Side-chain variants of an antibody Fv against Aedes aegypti odorant-binding protein 10

The site addressed on odorant-binding protein 10 of Aedes aegypti posed a problem of mixed chemistry. Its largely helical surface interspersed aliphatic side chains with acidic and basic ones, so a binder had to cover nonpolar patches while accommodating charges of both signs. All structures were computed, and each effect on binding is a prediction drawn from the modelled interface, not a measurement.

Target sequence: ADDLSKIPEIKGYELHCIEASGITESSAKKLRNGDDIASPDQSIKCYVQCFFSKLRLMNEKGVVQKDKVLSLLGKLMEEDKAKKLAEKCDLRRTNPCDTAYAMYDCYRQNKAKLL

Starting Fv: VH: EVQLVESGGGLVQPGGSLRLSCAASGFKIYLFIVNWVRQAPGKGLEWVGEIGPRGEPPTTHYAESVKGRFTISRDDSKNSLYLQMNSLKTEDTAVYYCARRIFFAPDSADSDEVFGPWGQGTTVTVSS VL: DIVMTQTPLSLSVTPGQPASISCKSSQSLVNLIGVNELNWVLQKPGQSPQRLIYEASNRASGVPDRFSGSGSGTDFTLKISRVEAEDVGVYYCMQEYSLTTFGQGTKLEIK

HC and LC denote the binder's heavy and light chains, numbered sequentially rather than by an antibody scheme. Each variant was built on and compared with the template, meaning the best design up to that point.

(1) HC P53K/A105E was combined with LC E55Q. HC Pro53 had rested against target Lys11 and Gly12, while target Arg56 had been grazed by HC Ala105 and salt-bridged by LC Glu55. The calculation strongly disfavored the variant. It gave no reliable pose, so new contacts could not be assigned.

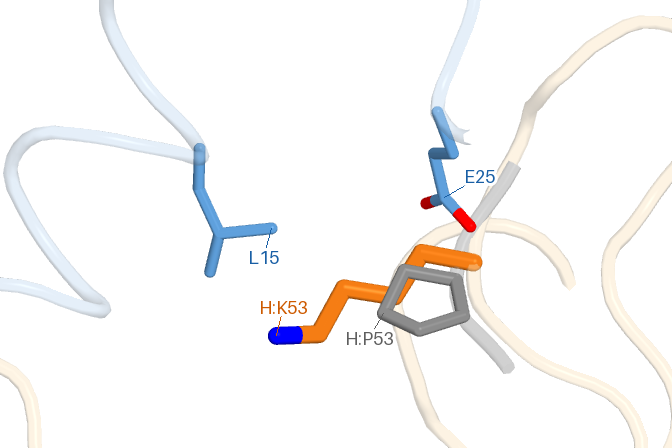
HC P53K near target Leu15 and Glu25, with the old binder laid onto the new pose; close-ups show the old side chain in gray, the new in orange and target residues in blue. Throughout, dashed lines are the polar contacts of just the one model drawn; the description keeps to bonds found in a majority of the models.

(2) HC Y30E/F104Q and LC I33W replaced residues that had, respectively, hydrogen-bonded to target Glu19 and contacted target Lys54 and Leu55. This set was heavily disfavored, and its binding geometry was uncertain. An acid near target Glu19 may have been repelled, although the other mutations could also have contributed.

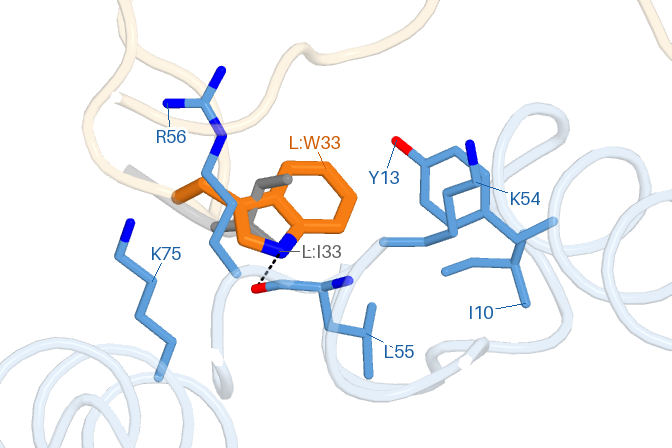
LC I33W with target Ile10, Tyr13, Lys54, Leu55, Arg56 and Lys75.

(3) LC L32D/I33Y/E37I altered CDR-L1. LC Leu32 had lain against target Leu4, Ile7, Leu72 and Lys75, LC Ile33 against target Leu55, and LC Glu37 near the like-charged target Glu9. The variant was strongly disfavored by the calculation. No dependable pose emerged, but placing a carboxylate in a mostly aliphatic patch was a plausible cost.

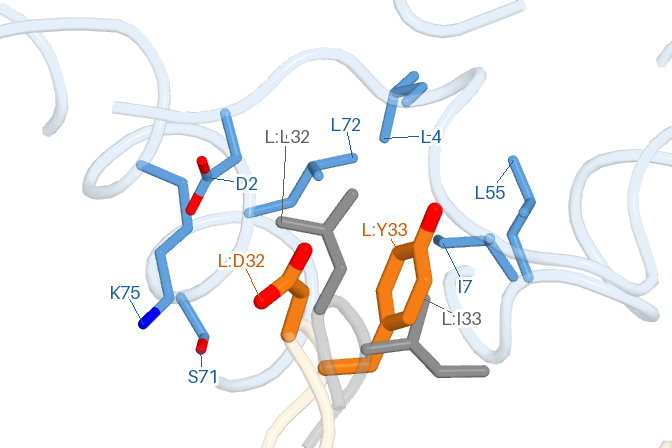
LC L32D/I33Y with target Asp2, Leu4, Ile7, Leu55, Ser71, Leu72 and Lys75.

(4) HC F104Y/D107N accompanied LC I33L. In CDR-H3, HC Phe104 had contacted target Lys54 and HC Asp107 had lacked a steady partner; LC Ile33 had touched target Leu55. The calculation strongly favored this variant, which became the template. HC Tyr104 contacted target Lys54 and Arg56, with a backbone hydrogen bond to the former, and HC Asn107 met target Glu60. LC Leu33 reached target Ile7 and Leu72 as well as Leu55. Fuller nonpolar packing and removal of an acid near target Glu60 probably helped, though no mutation was isolated.

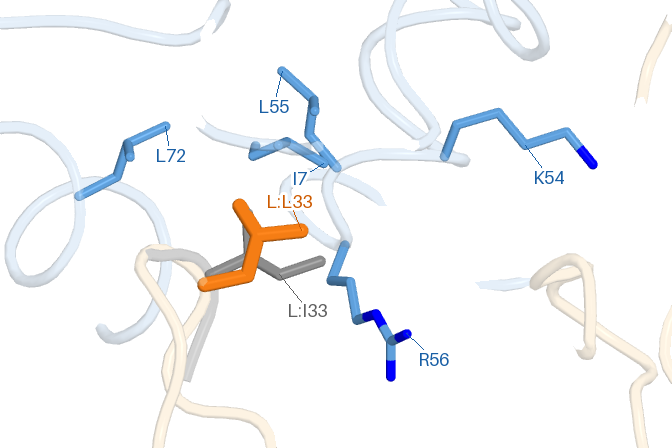
LC I33L with target Ile7, Lys54, Leu55, Arg56 and Leu72.

(5) HC Y30D/Y104E and LC E55L changed the partners of target Glu19, Lys54 and Arg56. The combination was disfavored by a wide margin. HC Glu104 formed a salt bridge with target Lys54, but HC Asp30 only grazed target Leu15, and LC Leu55 scarcely reached target Arg56. The new ion pair apparently could not offset losses elsewhere, including the hydrogen bond to target Glu19.

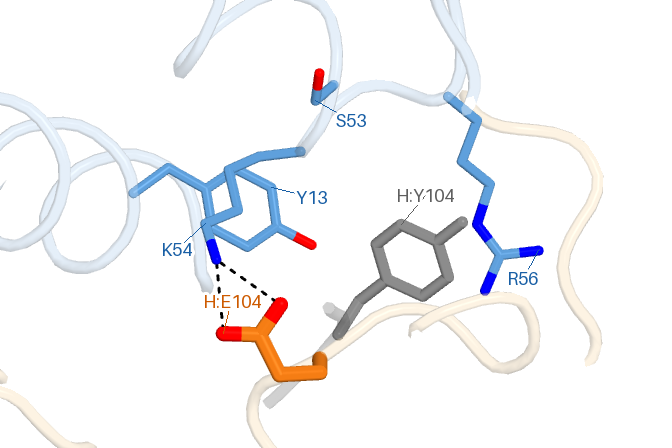
HC Y104E with target Tyr13, Ser53, Lys54 and Arg56.

(6) HC P53Y/N107K was paired with LC L33M. HC Pro53 had contacted target Lys11 and Gly12, HC Asn107 target Glu60, and LC Leu33 target Ile7, Leu55 and Leu72. The calculation heavily disfavored the result. HC Tyr53 kept the proline's partners, HC Lys107 found none, and LC Met33 traded target Ile7 and Leu72 for Tyr13. HC Ile33 also left target Pro8 and Glu9, suggesting a wider disturbance of packing.

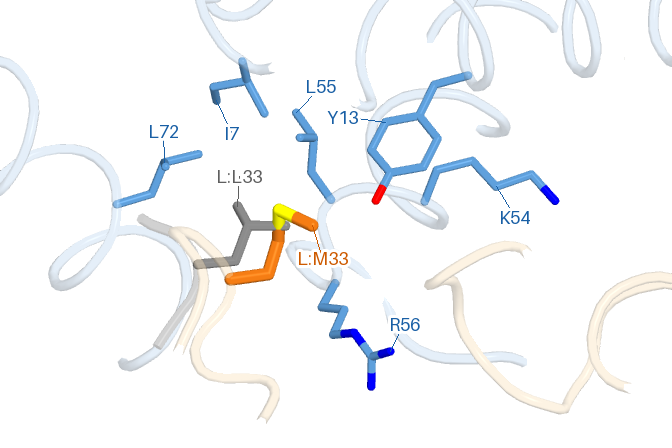
LC L33M with target Ile7, Tyr13, Lys54, Leu55, Arg56 and Leu72.

(7) HC L31I/E113L was joined by LC G34D. HC Leu31 had touched target Leu15, HC Glu113 had hydrogen-bonded to target His16 and paired with target Lys54, and LC Gly34 had brushed target Lys75. Favored by the calculation, this variant became the template. HC Ile31 settled against target Gly12 and His16, while HC Leu113 made only marginal contact with that histidine. LC Asp34 gained a hydrogen bond to target Ser71 and a salt bridge to target Lys75, and HC Arg54 paired with target Glu25. Together, these gains presumably outweighed the lost polar contacts.

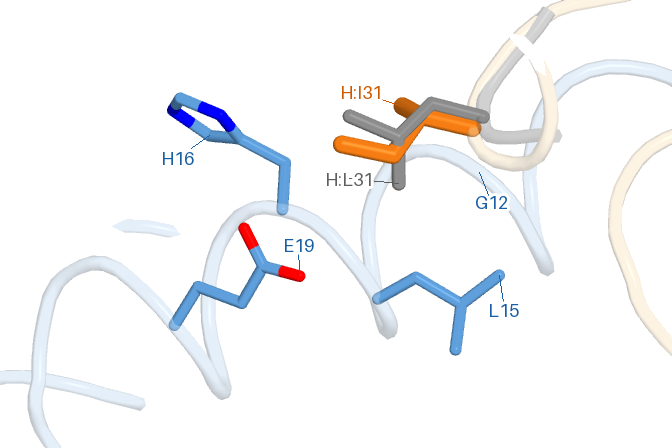
HC L31I with target Gly12, Leu15, His16 and Glu19.

(8) LC V35Y enlarged a CDR-L1 residue that had leaned on target Arg56. The calculation was indifferent, and the template stood. The tyrosine met the same arginine, so its ring appeared to add little.

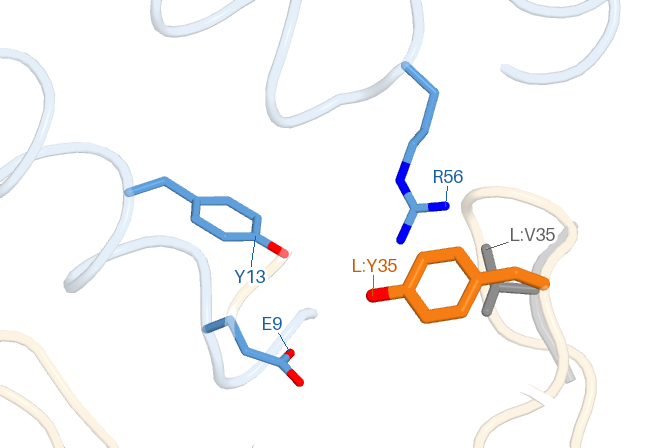
LC V35Y with target Glu9, Tyr13 and Arg56.

(9) HC R54K/V114D came with LC V35I. HC Arg54 had engaged target Leu15 and Glu25, HC Val114 had lacked steady contact, and LC Val35 had touched target Arg56. The variant was neither favored nor disfavored and was not retained. HC Lys54 lost the salt bridge, HC Asp114 stayed unengaged, and LC Ile35 kept the valine's partner. A new hydrogen bond from HC Asn107 to the backbone of target Glu60 may have compensated.

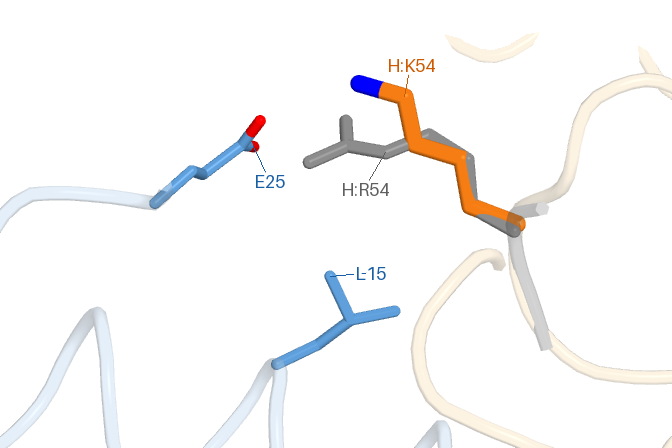
HC R54K with target Leu15 and Glu25.

(10) HC R54W/R101N and LC E55W replaced residues salt-bridged to target Glu25, Glu9 and Arg56, respectively. The calculation strongly disfavored them and yielded no trustworthy pose. Lost charge pairing and the bulk of the indoles were both possible causes.

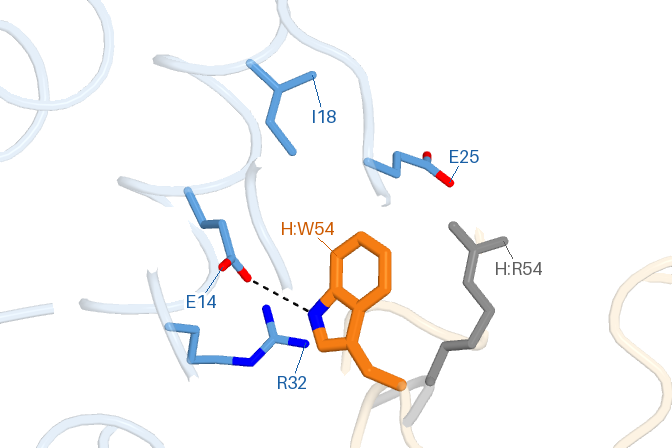
HC R54W with target Glu14, Ile18, Glu25 and Arg32, the old binder laid onto the new pose.

(11) HC R101Y/F103E was combined with LC V35W. HC Arg101 had paired with target Glu9, HC Phe103 had covered target Gly12, Tyr13, His16 and Lys54, and LC Val35 had contacted target Arg56. This variant was heavily disfavored. HC Tyr101 had no stable partner and HC Glu103 merely skimmed target Tyr13, although LC Trp35 spread over target Tyr13, Leu55 and Arg56. Losing the CDR-H3 salt bridge and packing together was the likely cost.

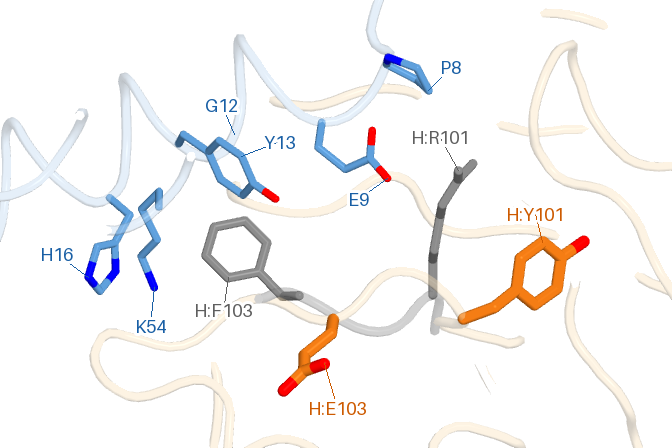
HC R101Y/F103E with target Pro8, Glu9, Gly12, Tyr13, His16 and Lys54.

(12) LC L32I moved the branch point of a side chain that contacted target Ile7 and Lys75 in this template. The calculation showed no preference, so leucine stayed. Isoleucine kept those contacts and the backbone hydrogen bond to target Lys75 and added target Leu72, while HC Lys28 lost its salt bridge to target Glu19. Either aliphatic isomer seemed to suit the patch.

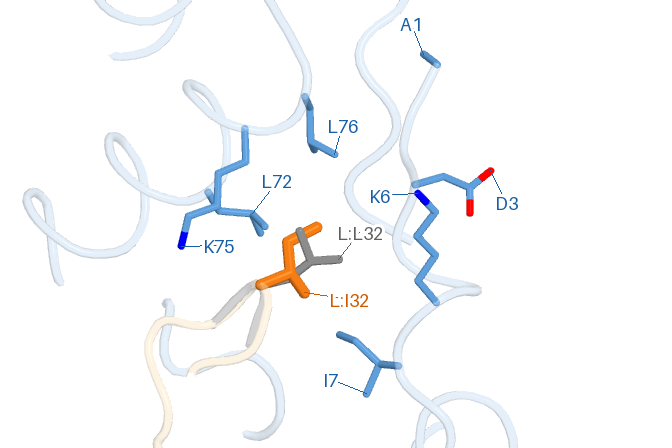
LC L32I with target Ala1, Asp3, Lys6, Ile7, Leu72, Lys75 and Leu76.

(13) HC S108P altered a CDR-H3 residue in faint contact with target Glu60. Predicted binding was essentially unchanged, and the template was kept. The proline made no lasting contact, although HC Asn107 hydrogen-bonded to target Glu60. The mutated position appeared peripheral.

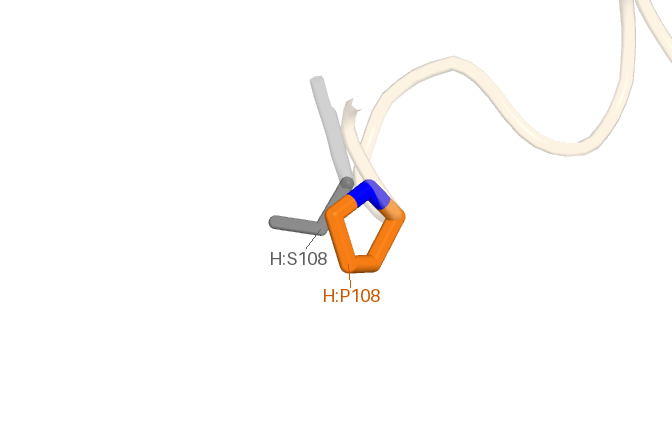
HC S108P, with no target residue close enough to be drawn.

(14) HC K28R/I33W accompanied LC E37R. HC Lys28 had paired with target Glu19, HC Ile33 had covered target Pro8 and Glu9, and LC Glu37 had sat near target Glu9. The calculation rated the variant level with the template, which remained. HC Arg28 preserved the ion pair, HC Trp33 added a hydrogen bond to the backbone of target Pro8, and LC Arg37 bridged to target Glu9. These gains may have been cancelled by the release of HC Arg54 from target Leu15 and Glu25.

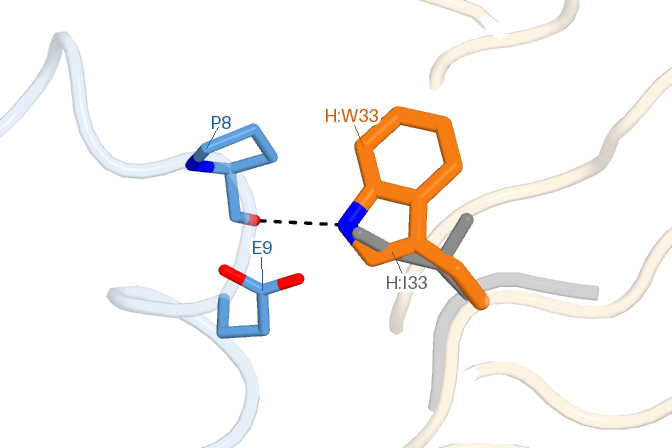
HC I33W with target Pro8 and Glu9.

(15) HC Y104G was made with LC L32W/E55I. HC Tyr104 had engaged target Lys54 and Arg56, LC Leu32 target Ile7 and Lys75, and LC Glu55 target Arg56. The variant was slightly disfavored. HC Gly104 and LC Ile55 largely or wholly disengaged, but LC Trp32 extended to target Asp3 and Leu76, and HC Asp110 bonded to target His16 and Lys54. These replacement contacts may have limited the penalty.

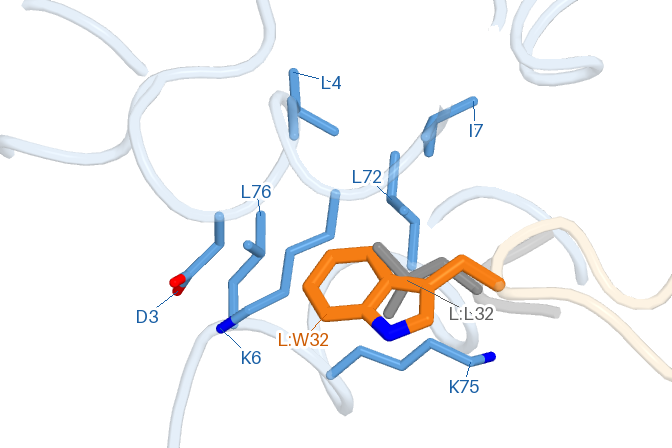
LC L32W with target Asp3, Leu4, Lys6, Ile7, Leu72, Lys75 and Leu76.

(16) HC F103M replaced the ring lying over target Gly12, Tyr13, His16 and Lys54. The calculation slightly favored this mutation, and it entered the template. Methionine kept the same partners, and HC Leu113 now rested against target His16. A flexible nonpolar chain perhaps fitted this surface a little more closely than a rigid ring.

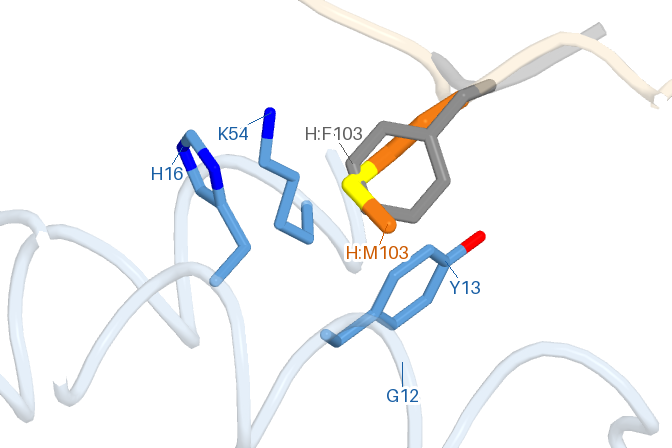
HC F103M with target Gly12, Tyr13, His16 and Lys54.

(17) HC F32Y/I102T and LC S98G changed residues in CDR-H1, CDR-H3 and CDR-L3 that had made no steady target contact. The set was mildly disfavored by the calculation. Of the new residues, only HC Thr102 brushed the target, at Glu9. HC Met103 lost target His16 and Lys54, and HC Leu113 also left that histidine, suggesting an indirect effect on loop shape.

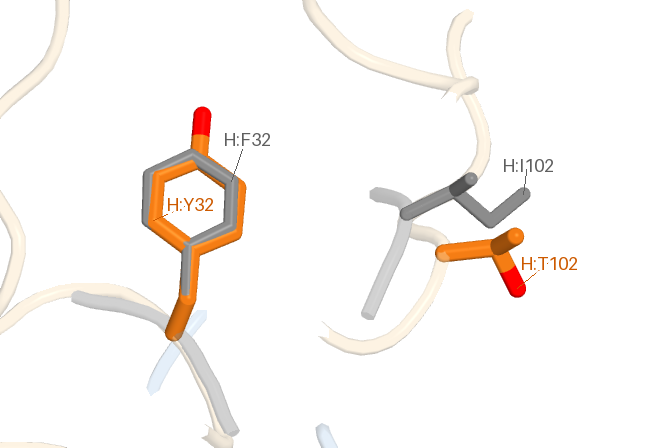
HC F32Y/I102T, with no target residue close enough to be drawn.

(18) HC R54Y/M103F was paired with LC V35I. HC Arg54 had engaged target Leu15 and Glu25, HC Met103 had covered the patch around target Tyr13, and LC Val35 had grazed target Arg56. The calculation strongly disfavored the variant. HC Tyr54 lay against target Lys11 and Leu15 without a salt bridge, HC Phe103 and Ile31 both lacked contact with target His16, and LC Ile35 contacted target Arg56. Given the small differences in variants 9 and 16, an aromatic ring at HC 54 was the likeliest cause, although it was not tested alone.

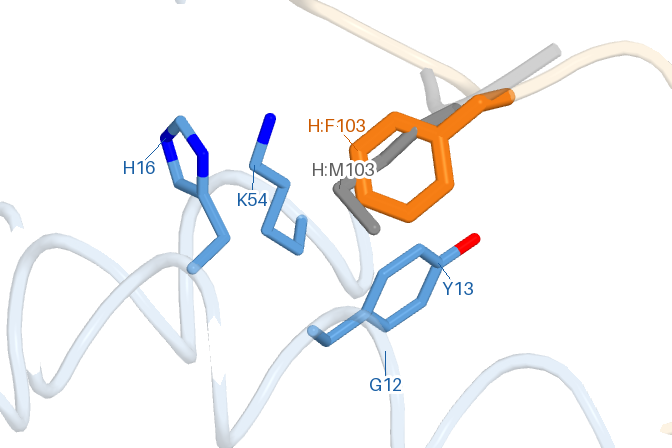
HC M103F with target Gly12, Tyr13, His16 and Lys54.

The best design overall was variant 16, which carried HC L31I/F103M/F104Y/D107N/E113L and LC I33L/G34D. The calculation strongly favored it over the starting Fv, and its interface was predicted with confidence.

Final Fv: VH: EVQLVESGGGLVQPGGSLRLSCAASGFKIYIFIVNWVRQAPGKGLEWVGEIGPRGEPPTTHYAESVKGRFTISRDDSKNSLYLQMNSLKTEDTAVYYCARRIMYAPNSADSDLVFGPWGQGTTVTVSS VL: DIVMTQTPLSLSVTPGQPASISCKSSQSLVNLLDVNELNWVLQKPGQSPQRLIYEASNRASGVPDRFSGSGSGTDFTLKISRVEAEDVGVYYCMQEYSLTTFGQGTKLEIK

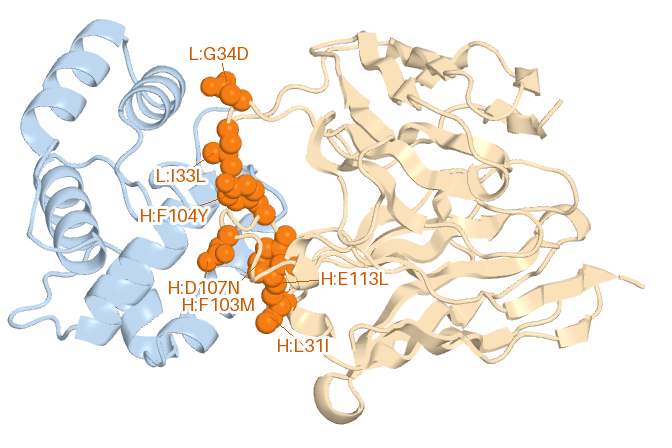
The final complex, with the target in pale blue, the binder in pale orange and side chains that differ from the start as orange spheres.

Taken together, the predictions favored nonpolar packing supported by complementary charges. In CDR-L1, this meant aliphatic residues at LC 32 and 33 against target Leu4, Ile7, Leu55 and Leu72, with aspartate at LC 34 facing target Ser71 and Lys75. In CDR-H3, it meant methionine or, nearly as well, phenylalanine at HC 103, tyrosine at HC 104 against target Lys54 and Arg56, and arginine at HC 101 opposite target Glu9. HC Tyr30, Ile31, Ile33 and Pro53 covered the target from Pro8 to His16. HC Lys28, HC Arg54 and LC Glu55 paired with target Glu19, Glu25 and Arg56, although each of these bridges was lost in some variant at little predicted cost.

The predictions argued against acids at HC 30, HC 103 or LC 32, large replacements for HC Pro53, aromatics at HC 54 or LC 33, and removal of HC Arg101. All of these occurred alongside other mutations, so their individual costs remain inferences. Extra contacts did not reliably improve computed binding when established ones were lost elsewhere.